Editing a helical minibinder against a Helicobacter STAS domain

The starting design is an 86-residue minibinder with three helices, and the model cannot seat it reliably anywhere on its target, a STAS domain-containing protein from an unclassified Helicobacter. Every structure and outcome here is computed, not measured.

Target sequence: MEISTRLIENKAEILIIGVMNDYTEYLDMKNIIKSKIASDLGLVFYFVNSNSISSYILGYILKLKDIDKRNIDIIVSNAKLYNFLHSIDFDNFFDIKIKEYE

Starting binder sequence: MSEEEKEKEYERLRKKRGKILRKFGYGFAKLPDNKEALEEANKYMEELLKIVKEEKRKVSKEHKERIDGIEKYLEEMKKKLEELEQ

Here is the predicted structure of the unmutated complex.
């Protein structure tokens, strides 16, 4: 699992490459967002090379949207992850786009 | 049930599952700091598994592969919760 961030216009893009299934990986992501990204920036979560997202990460993204009132977009690199998110109703909470990663 | 009624029932159960998943996610957001959140997460996990069981019984076979995939995902998350209890 690899996490990187970059500023795109007025949003921070969080690029997540690989499988994030472990609690430790969730804590690493949470710490990066809390310590390195301004709290007033919108967030773009870009999931690459993953067929699923852990409940820790899904729950944290929901908390960011509904409790912290952050502007959140989600990009996934493949249709399998998109279909998973659709099946658990996540596309009713977020605008989710598919974008192949080069 | 007709195919139309089966599809309406799937939509109802899918939306119900989504609402409970939202509550489950809030529980996970608390876990580093709160033992009570673990109990809350286990409660919602049981509710989610009940919904999936109902989905498997009531919906057309067109949705069964997706529902089976969701069930596998939920069982994996349940194992993670059990690891945290130890």
């Amino acid at each position: 699992m690899e996490i990187s961030t970059r500023l795109i216009e007025n949003k921070a893009e969080i690029l997540i490459i690989g499988v994030m299934n472990d609690y430790t990986e969730y804590l690493d992501m949470k710490n990066i967002i809390k310590s390195k990204i301004a709290s007033d920036l919108g967030l773009v979560f870009y999931f690459v090379n993953s067929n699923s997202i852990s409940s820790y990460i899904l729950g944290y993204i929901l908390k960011l949207k509904d409790i912290d009132k952050r502007n959140i977009d989600i990009i996934v690199s493949n249709a399998k992850l998109y279909n998973f998110l659709h099946s658990i109703d996540f596309d009713n909470f977020f605008d989710i786009k598919i974008k192949e990663y080069e | 049930m007709s195919e139309e009624e089966k599809e309406k029932e799937y939509e109802r159960l899918r939306k119900k599952r989504g609402k409970i998943l939202r509550k489950f996610g809030y529980g996970f957001a608390k876990l580093p700091d709160n033992k009570e959140a673990l109990e809350e997460a286990n409660k919602y996990m049981e509710e989610l598994l009940k919904i999936v069981k109902e989905e498997k019984r009531k919906v057309s076979k067109e949705h069964k592969e997706r529902i089976d995939g969701i069930e596998k995902y939920l069982e994996e998350m349940k194992k993670k919760l059990e690891e945290l209890e130890q």

Each trial edits the binder and is compared with the parent sequence, meaning the best design up to that point.

Trial 1 makes Arg14→Ala, Arg22→Gly and Phe28→Lys, all in helix 1. Binding-wise, the variant is predicted to be impaired. Neither version settles on the target, so contacts cannot explain the difference, and the parent sequence stays.

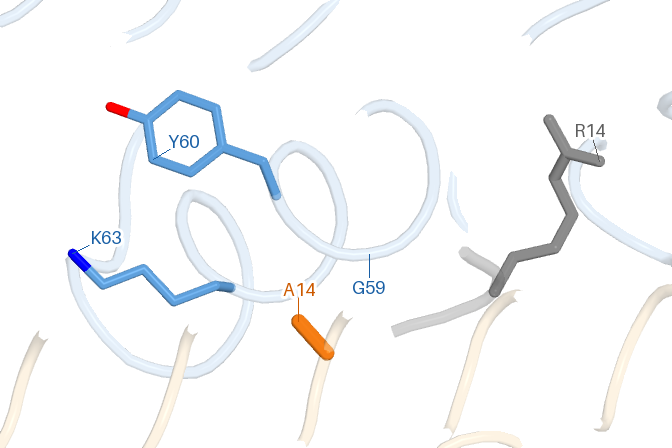
Arg14→Ala, with the old binder laid onto the new pose and target Gly59, Tyr60 and Lys63 drawn; in close-ups the old side chain is gray, the new one orange and target residues blue. These views use one predicted model apiece and draw its polar contacts as dashes; the text follows the consensus of the predictions, so the two can differ.

Trial 2 combines Arg14→Phe and Phe28→Gly in helix 1 with Lys80→Leu in helix 3. Judged against the parent sequence, these confer diminished predicted binding. Again there is no dependable pose to interpret, and the edits are dropped.

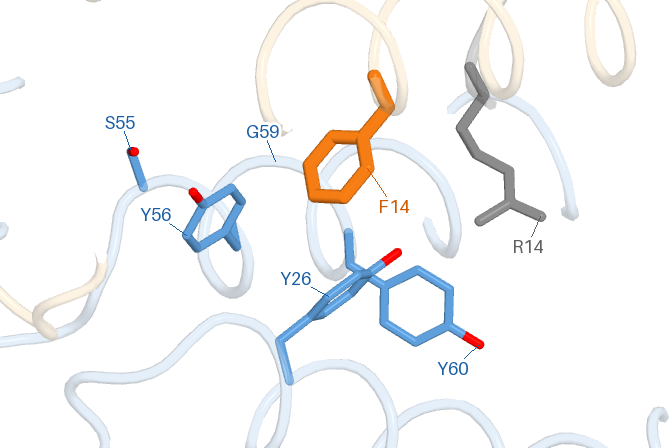
Arg14→Phe, with the old binder laid onto the new pose and target Tyr26, Tyr56 and Tyr60 drawn.

Trial 3 pairs Leu21→Phe in helix 1 with Gly69→Gln in helix 3. The calculations indicate that they favor complex formation, and both are kept. A pose now emerges, with Phe21 against the target's Leu58, Ile88 and Phe90, a hydrophobic patch well suited to an aromatic ring. Gln69 makes no consistent contact, but replacing glycine could steady its helix, so either edit may contribute.

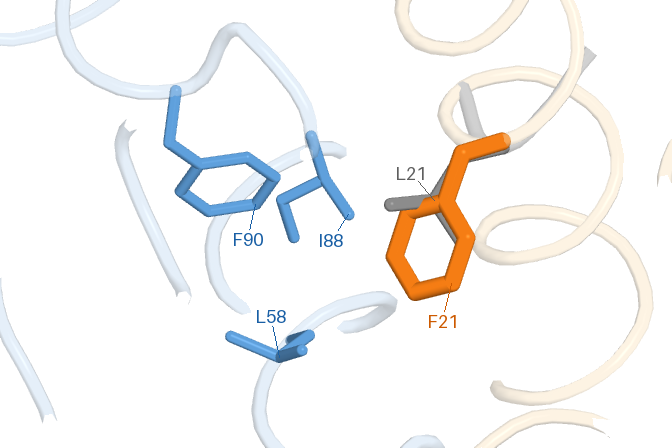
Leu21→Phe with target Leu58, Ile88 and Phe90.

Trial 4 brings Tyr26→Val, Ala37→Leu and Met77→Gln, one in each helix. Together they probably improve binding, and all carry forward. Binder Tyr26 lay against target Leu62 and hydrogen-bonded to target Asp66; valine gives up that bond for nonpolar contact with Leu62 and Ile67. Where Met77 simply rested on target Ser55, Gln77 hydrogen-bonds to its backbone and side chain, plausibly a better match for a polar spot. Leu37 stays off the interface.

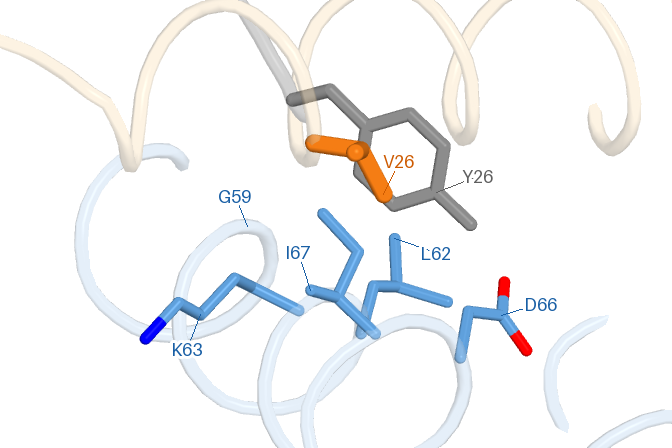
Tyr26→Val with target Leu62, Asp66 and Ile67.

Trial 5 is Ala29→Glu alone, in helix 1. The variant behaves as a compromised binder in the prediction and is set aside. The glutamate trades alanine's contact with target Lys63 for a salt bridge to target Lys30. Meanwhile the binder's Phe21 loses target Ser55 and Leu62, and its Phe24 loses Ser55, so the new charge pair may cost more in packing than it returns.

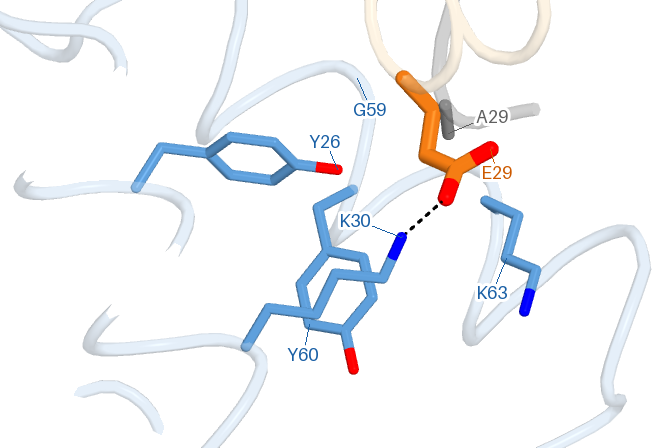
Ala29→Glu with target Lys30 and Lys63.

Trial 6 makes Glu11→Val and Phe28→Pro in helix 1. Predicted binding is far worse than that of the parent sequence, which stands. Glu11 only grazed target His86, while Phe28 lay against target Tyr56; the variant has no reliable pose at all. Proline is the likelier culprit, since it removes an aromatic contact and disrupts helical hydrogen bonding.

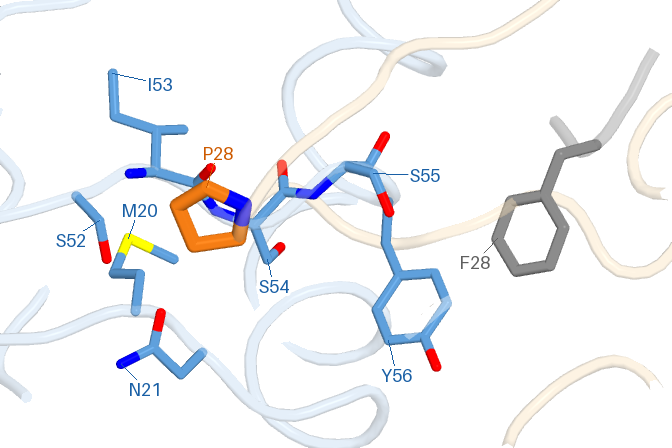
Phe28→Pro, with the variant laid onto the earlier design's pose and target Ser54, Ser55 and Tyr56 drawn.

Trial 7 combines Arg14→Ser, Phe21→Val and Ala29→Thr, all in helix 1. Binding-wise, the model rates this variant severely impaired, and it is discarded. Arg14 had hydrogen-bonded to the backbone of target His86 and formed salt bridges with Asp89 and Asp91. Phe21 had covered the target's hydrophobic patch, and Ala29 had touched its Lys63. The pose is now lost, plausibly because serine and valine are too short to replace those anchors.

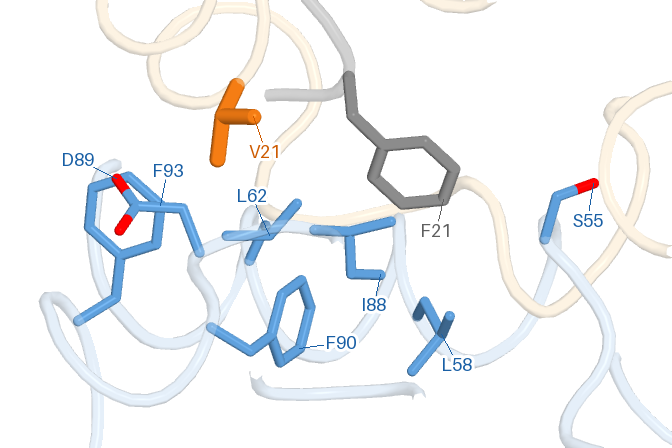
Phe21→Val, with the variant laid onto the earlier design's pose and target Leu58, Leu62, Ile88 and Phe90 drawn.

Trial 8 makes Gly27→Thr and Ala29→Glu in helix 1 and Asn42→Ser in helix 2. Against the parent sequence, they confer improved predicted binding, and all are adopted. Positions 27 and 42 lack steady target contacts before and after, and Glu29 only brushes the target Lys63 that alanine rested on. The contacts don't explain the gain. Since the same glutamate lost on its own, its effect appears to depend on its companions.

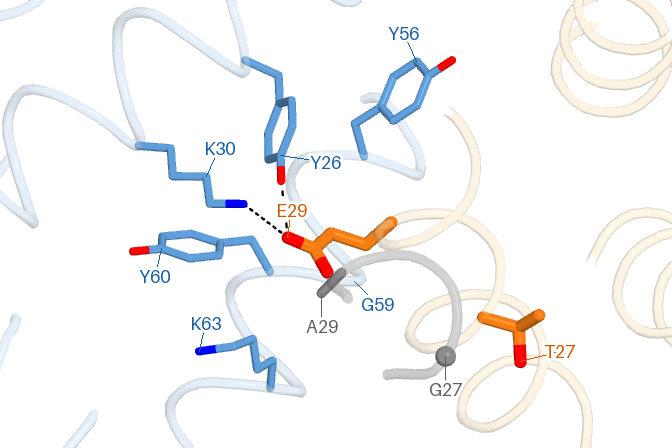
Ala29→Glu and Gly27→Thr with target Tyr26, Lys30, Tyr60 and Lys63.

Trial 9 pairs Glu29→Ala with Pro32→Ala in helix 1. The calculations indicate that they strongly disfavor complex formation, so neither is kept. Yet contacts appear: Ala29 lies against target Gly59 and Tyr60 and makes a backbone hydrogen bond to target Tyr26, while Ala32 reaches target Tyr23, which the proline did not steadily touch. The contacts leave this loss unexplained, though proline may help shape the end of the helix.

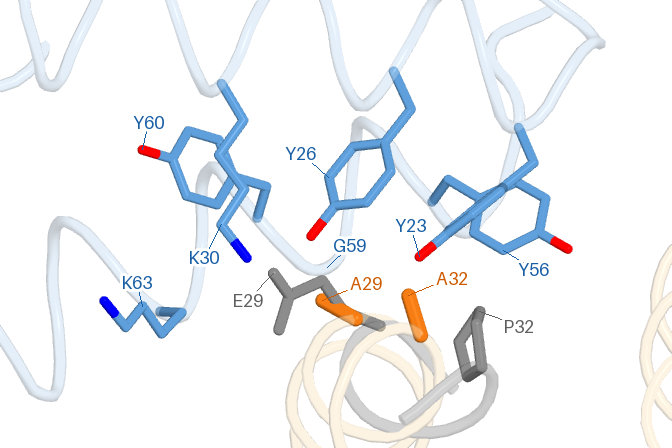
Glu29→Ala and Pro32→Ala with target Tyr23, Tyr26, Gly59 and Tyr60.

Trial 10 is Phe28→Leu alone, in helix 1. It probably impairs binding, and the phenylalanine stays. Leucine keeps the contact with target Tyr56 and adds Ser55, but the binder's Phe21 loses target Phe90. I infer that a flat ring suits the surface at Tyr56 better than a branched chain does.

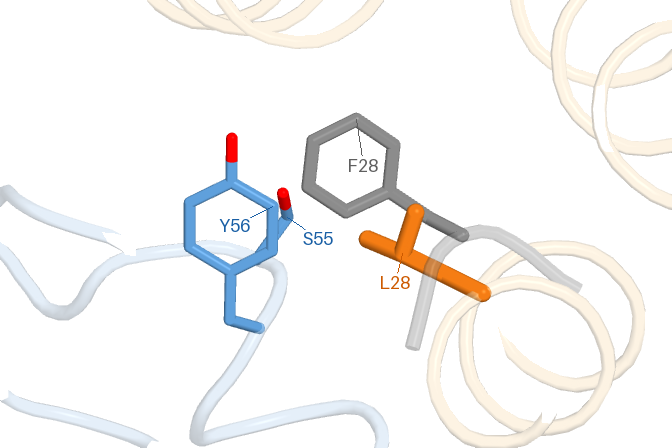
Phe28→Leu with target Ser55 and Tyr56.

Trial 11 brings Gly18→Trp and Gly25→Tyr in helix 1 and Ile70→Ser in helix 3. The variant is modelled as a badly compromised binder and is dropped. Both glycines only skimmed the target. Now Trp18 presses on its Leu62, Phe90 and Phe93, Tyr25 lies across its Ser55, Leu58, Gly59 and Leu62, and Ser70 hydrogen-bonds to its Ser87 backbone. But the pose shifts, and binder Arg14 loses target His86 and Ser87. The big rings may pry apart a closely fitting interface.

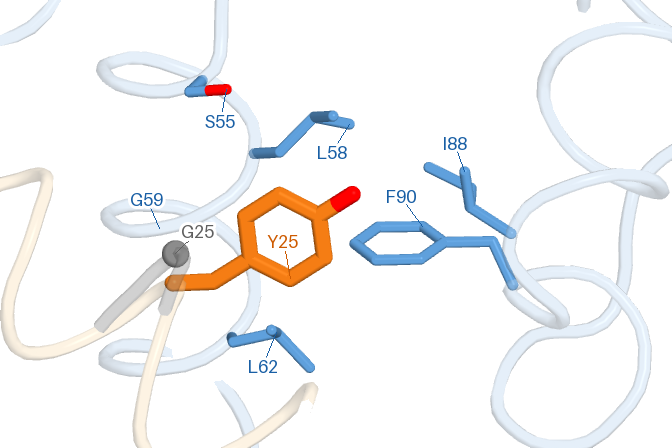
Gly25→Tyr with target Ser55, Leu58, Gly59 and Leu62.

Trial 12 is Arg66→Asp alone, in helix 3. Computed binding is better than that of the parent sequence, and the edit is kept. The arginine had no consistent partner, and the aspartate merely grazes target Asn83. Nearby, however, binder Gln69 gains a hydrogen bond to the target's Lys80 backbone and contact with its Phe84, although binder Arg22 loses a salt bridge to target Asp66. Perhaps the shorter, acidic side chain lets helix 3 settle more comfortably.

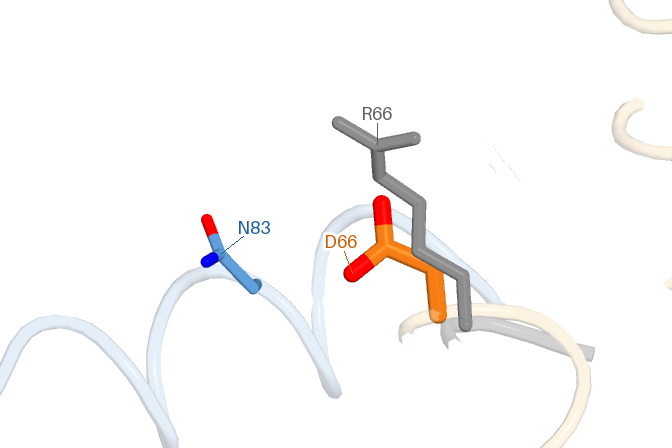
Arg66→Asp with target Asn83.

Trial 13 makes Phe21→Leu and Val26→Arg in helix 1. Binding-wise, the prediction is an impaired variant, which is not retained. The partners are unchanged: target Leu58 and Ile88 for position 21, and Leu62 for position 26. Leucine may fill the patch less well, and arginine brings charge to a nonpolar contact. Elsewhere, binder Arg14 loses its packing with target His86, and binder Tyr73 with target Ile53.

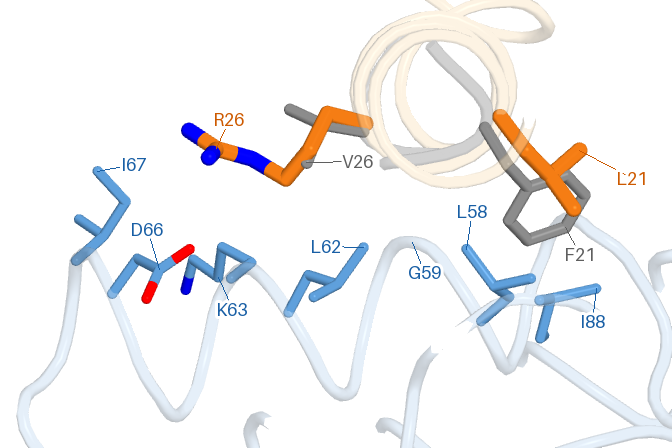
Phe21→Leu and Val26→Arg with target Leu58, Leu62 and Ile88.

Trial 14 pairs Gly25→Ala in helix 1 with Glu55→Gln in helix 2. Judged against the parent sequence, they confer improved predicted binding, and both carry forward. The alanine extends glycine's light contact with target Ser55 and Gly59 to Leu58 and Leu62, and binder Arg17 gains a hydrogen bond to target Ser87. Binder position 55 stays off the interface. A methyl group may steady the helix and fit where tyrosine seemed too large, though it is not tested alone.

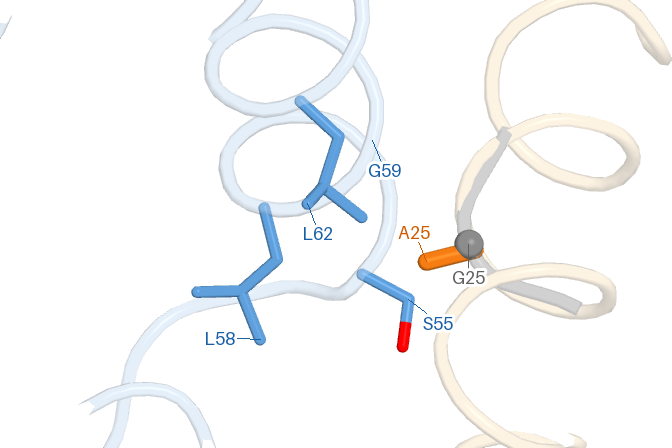
Gly25→Ala with target Ser55, Leu58, Gly59 and Leu62.

Trial 15 combines Glu39→Lys and Lys56→Met in helix 2 with Glu71→Asp in helix 3. The calculations indicate that they strongly disfavor complex formation, and the parent sequence holds. None of the original residues steadily touched the target, and afterward only Met56 brushes its Ser87. Still, the pose shifts and binder Arg14 again loses target His86 and Ser87, suggesting an indirect effect through the helical bundle.

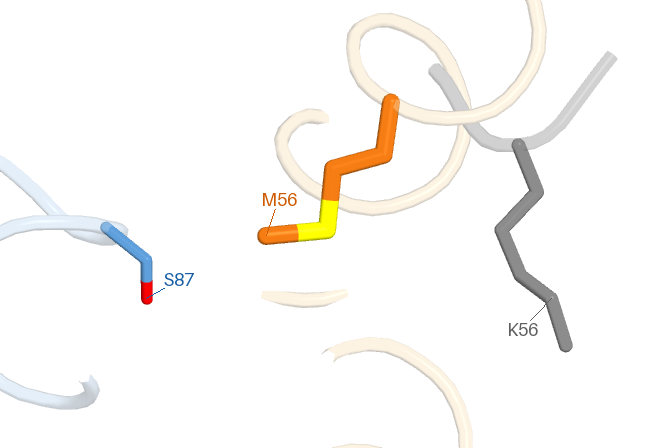
Lys56→Met, with the old binder laid onto the new pose and target Ser87 drawn.

Trial 16 is Lys30→Ser alone, in helix 1. It probably makes little or no difference to binding and is not adopted. The lysine had no regular partner, whereas serine hydrogen-bonds to target Lys63, which binder Val26 and Glu29 now also touch. Such a bond may gain little over bonding to water.

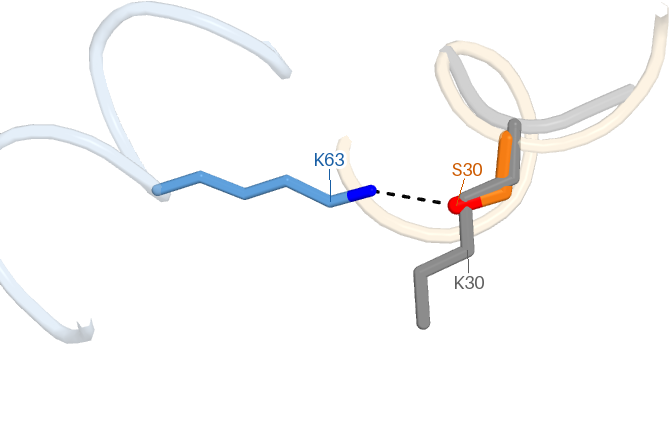
Lys30→Ser with target Lys63.

The best design overall is the one from trial 14, which accumulates the edits of trials 3, 4, 8, 12 and 14. Its predicted binding is far better than the starting design's, and its interface is modelled with confidence.

Final binder sequence: MSEEEKEKEYERLRKKRGKIFRKFAVTFEKLPDNKELLEEASKYMEELLKIVKEQKRKVSKEHKEDIDQIEKYLEEQKKKLEELEQ

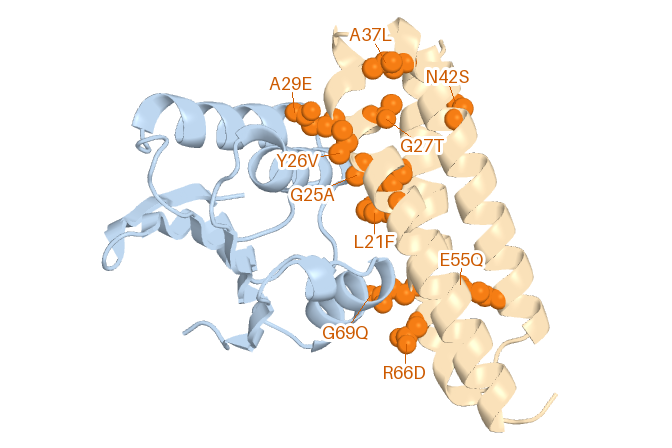
The whole final complex, with the target pale blue, the binder pale orange and side chains that differ from the start as orange spheres.

The predictions favor a binder whose first helix sets nonpolar side chains against the target's hydrophobic face: Phe21 on Leu58 and Ile88, Val26 on Leu62, and a small residue such as alanine at position 25. Toward one end of that helix, they favor long, basic side chains, with binder Arg14, Lys15 and Arg22 forming salt bridges to target Asp89, and Arg14 and Arg17 hydrogen-bonding to target His86 and Ser87, respectively. At the other end, they favor an aromatic Phe28 against target Tyr56, with Pro32 beside target Tyr23 and Tyr56. Binder Glu29 finishes among the target's tyrosines and paired with its Lys30, though its value depends on context.

From helix 3, the models favor hydrogen-bonding side chains. Binder Tyr73 and Gln77 bond to target Ser55, Gln69 to the target's Lys80 backbone, and the binder's own Lys80 to the target's Asn21 backbone. Tyr73 and Gln69 also lie against target Phe84, and aspartate is preferred over arginine at binder position 66.

The predictions argue against bulky rings at binder positions 18 and 25, shrinking the side chains at 14 and 21, replacing Phe28, and anything that pulls Arg14 off the target. Most of these warnings come from grouped edits, so they hold best as a pattern: preserving the anchors and the close fit appears to matter more than adding contacts.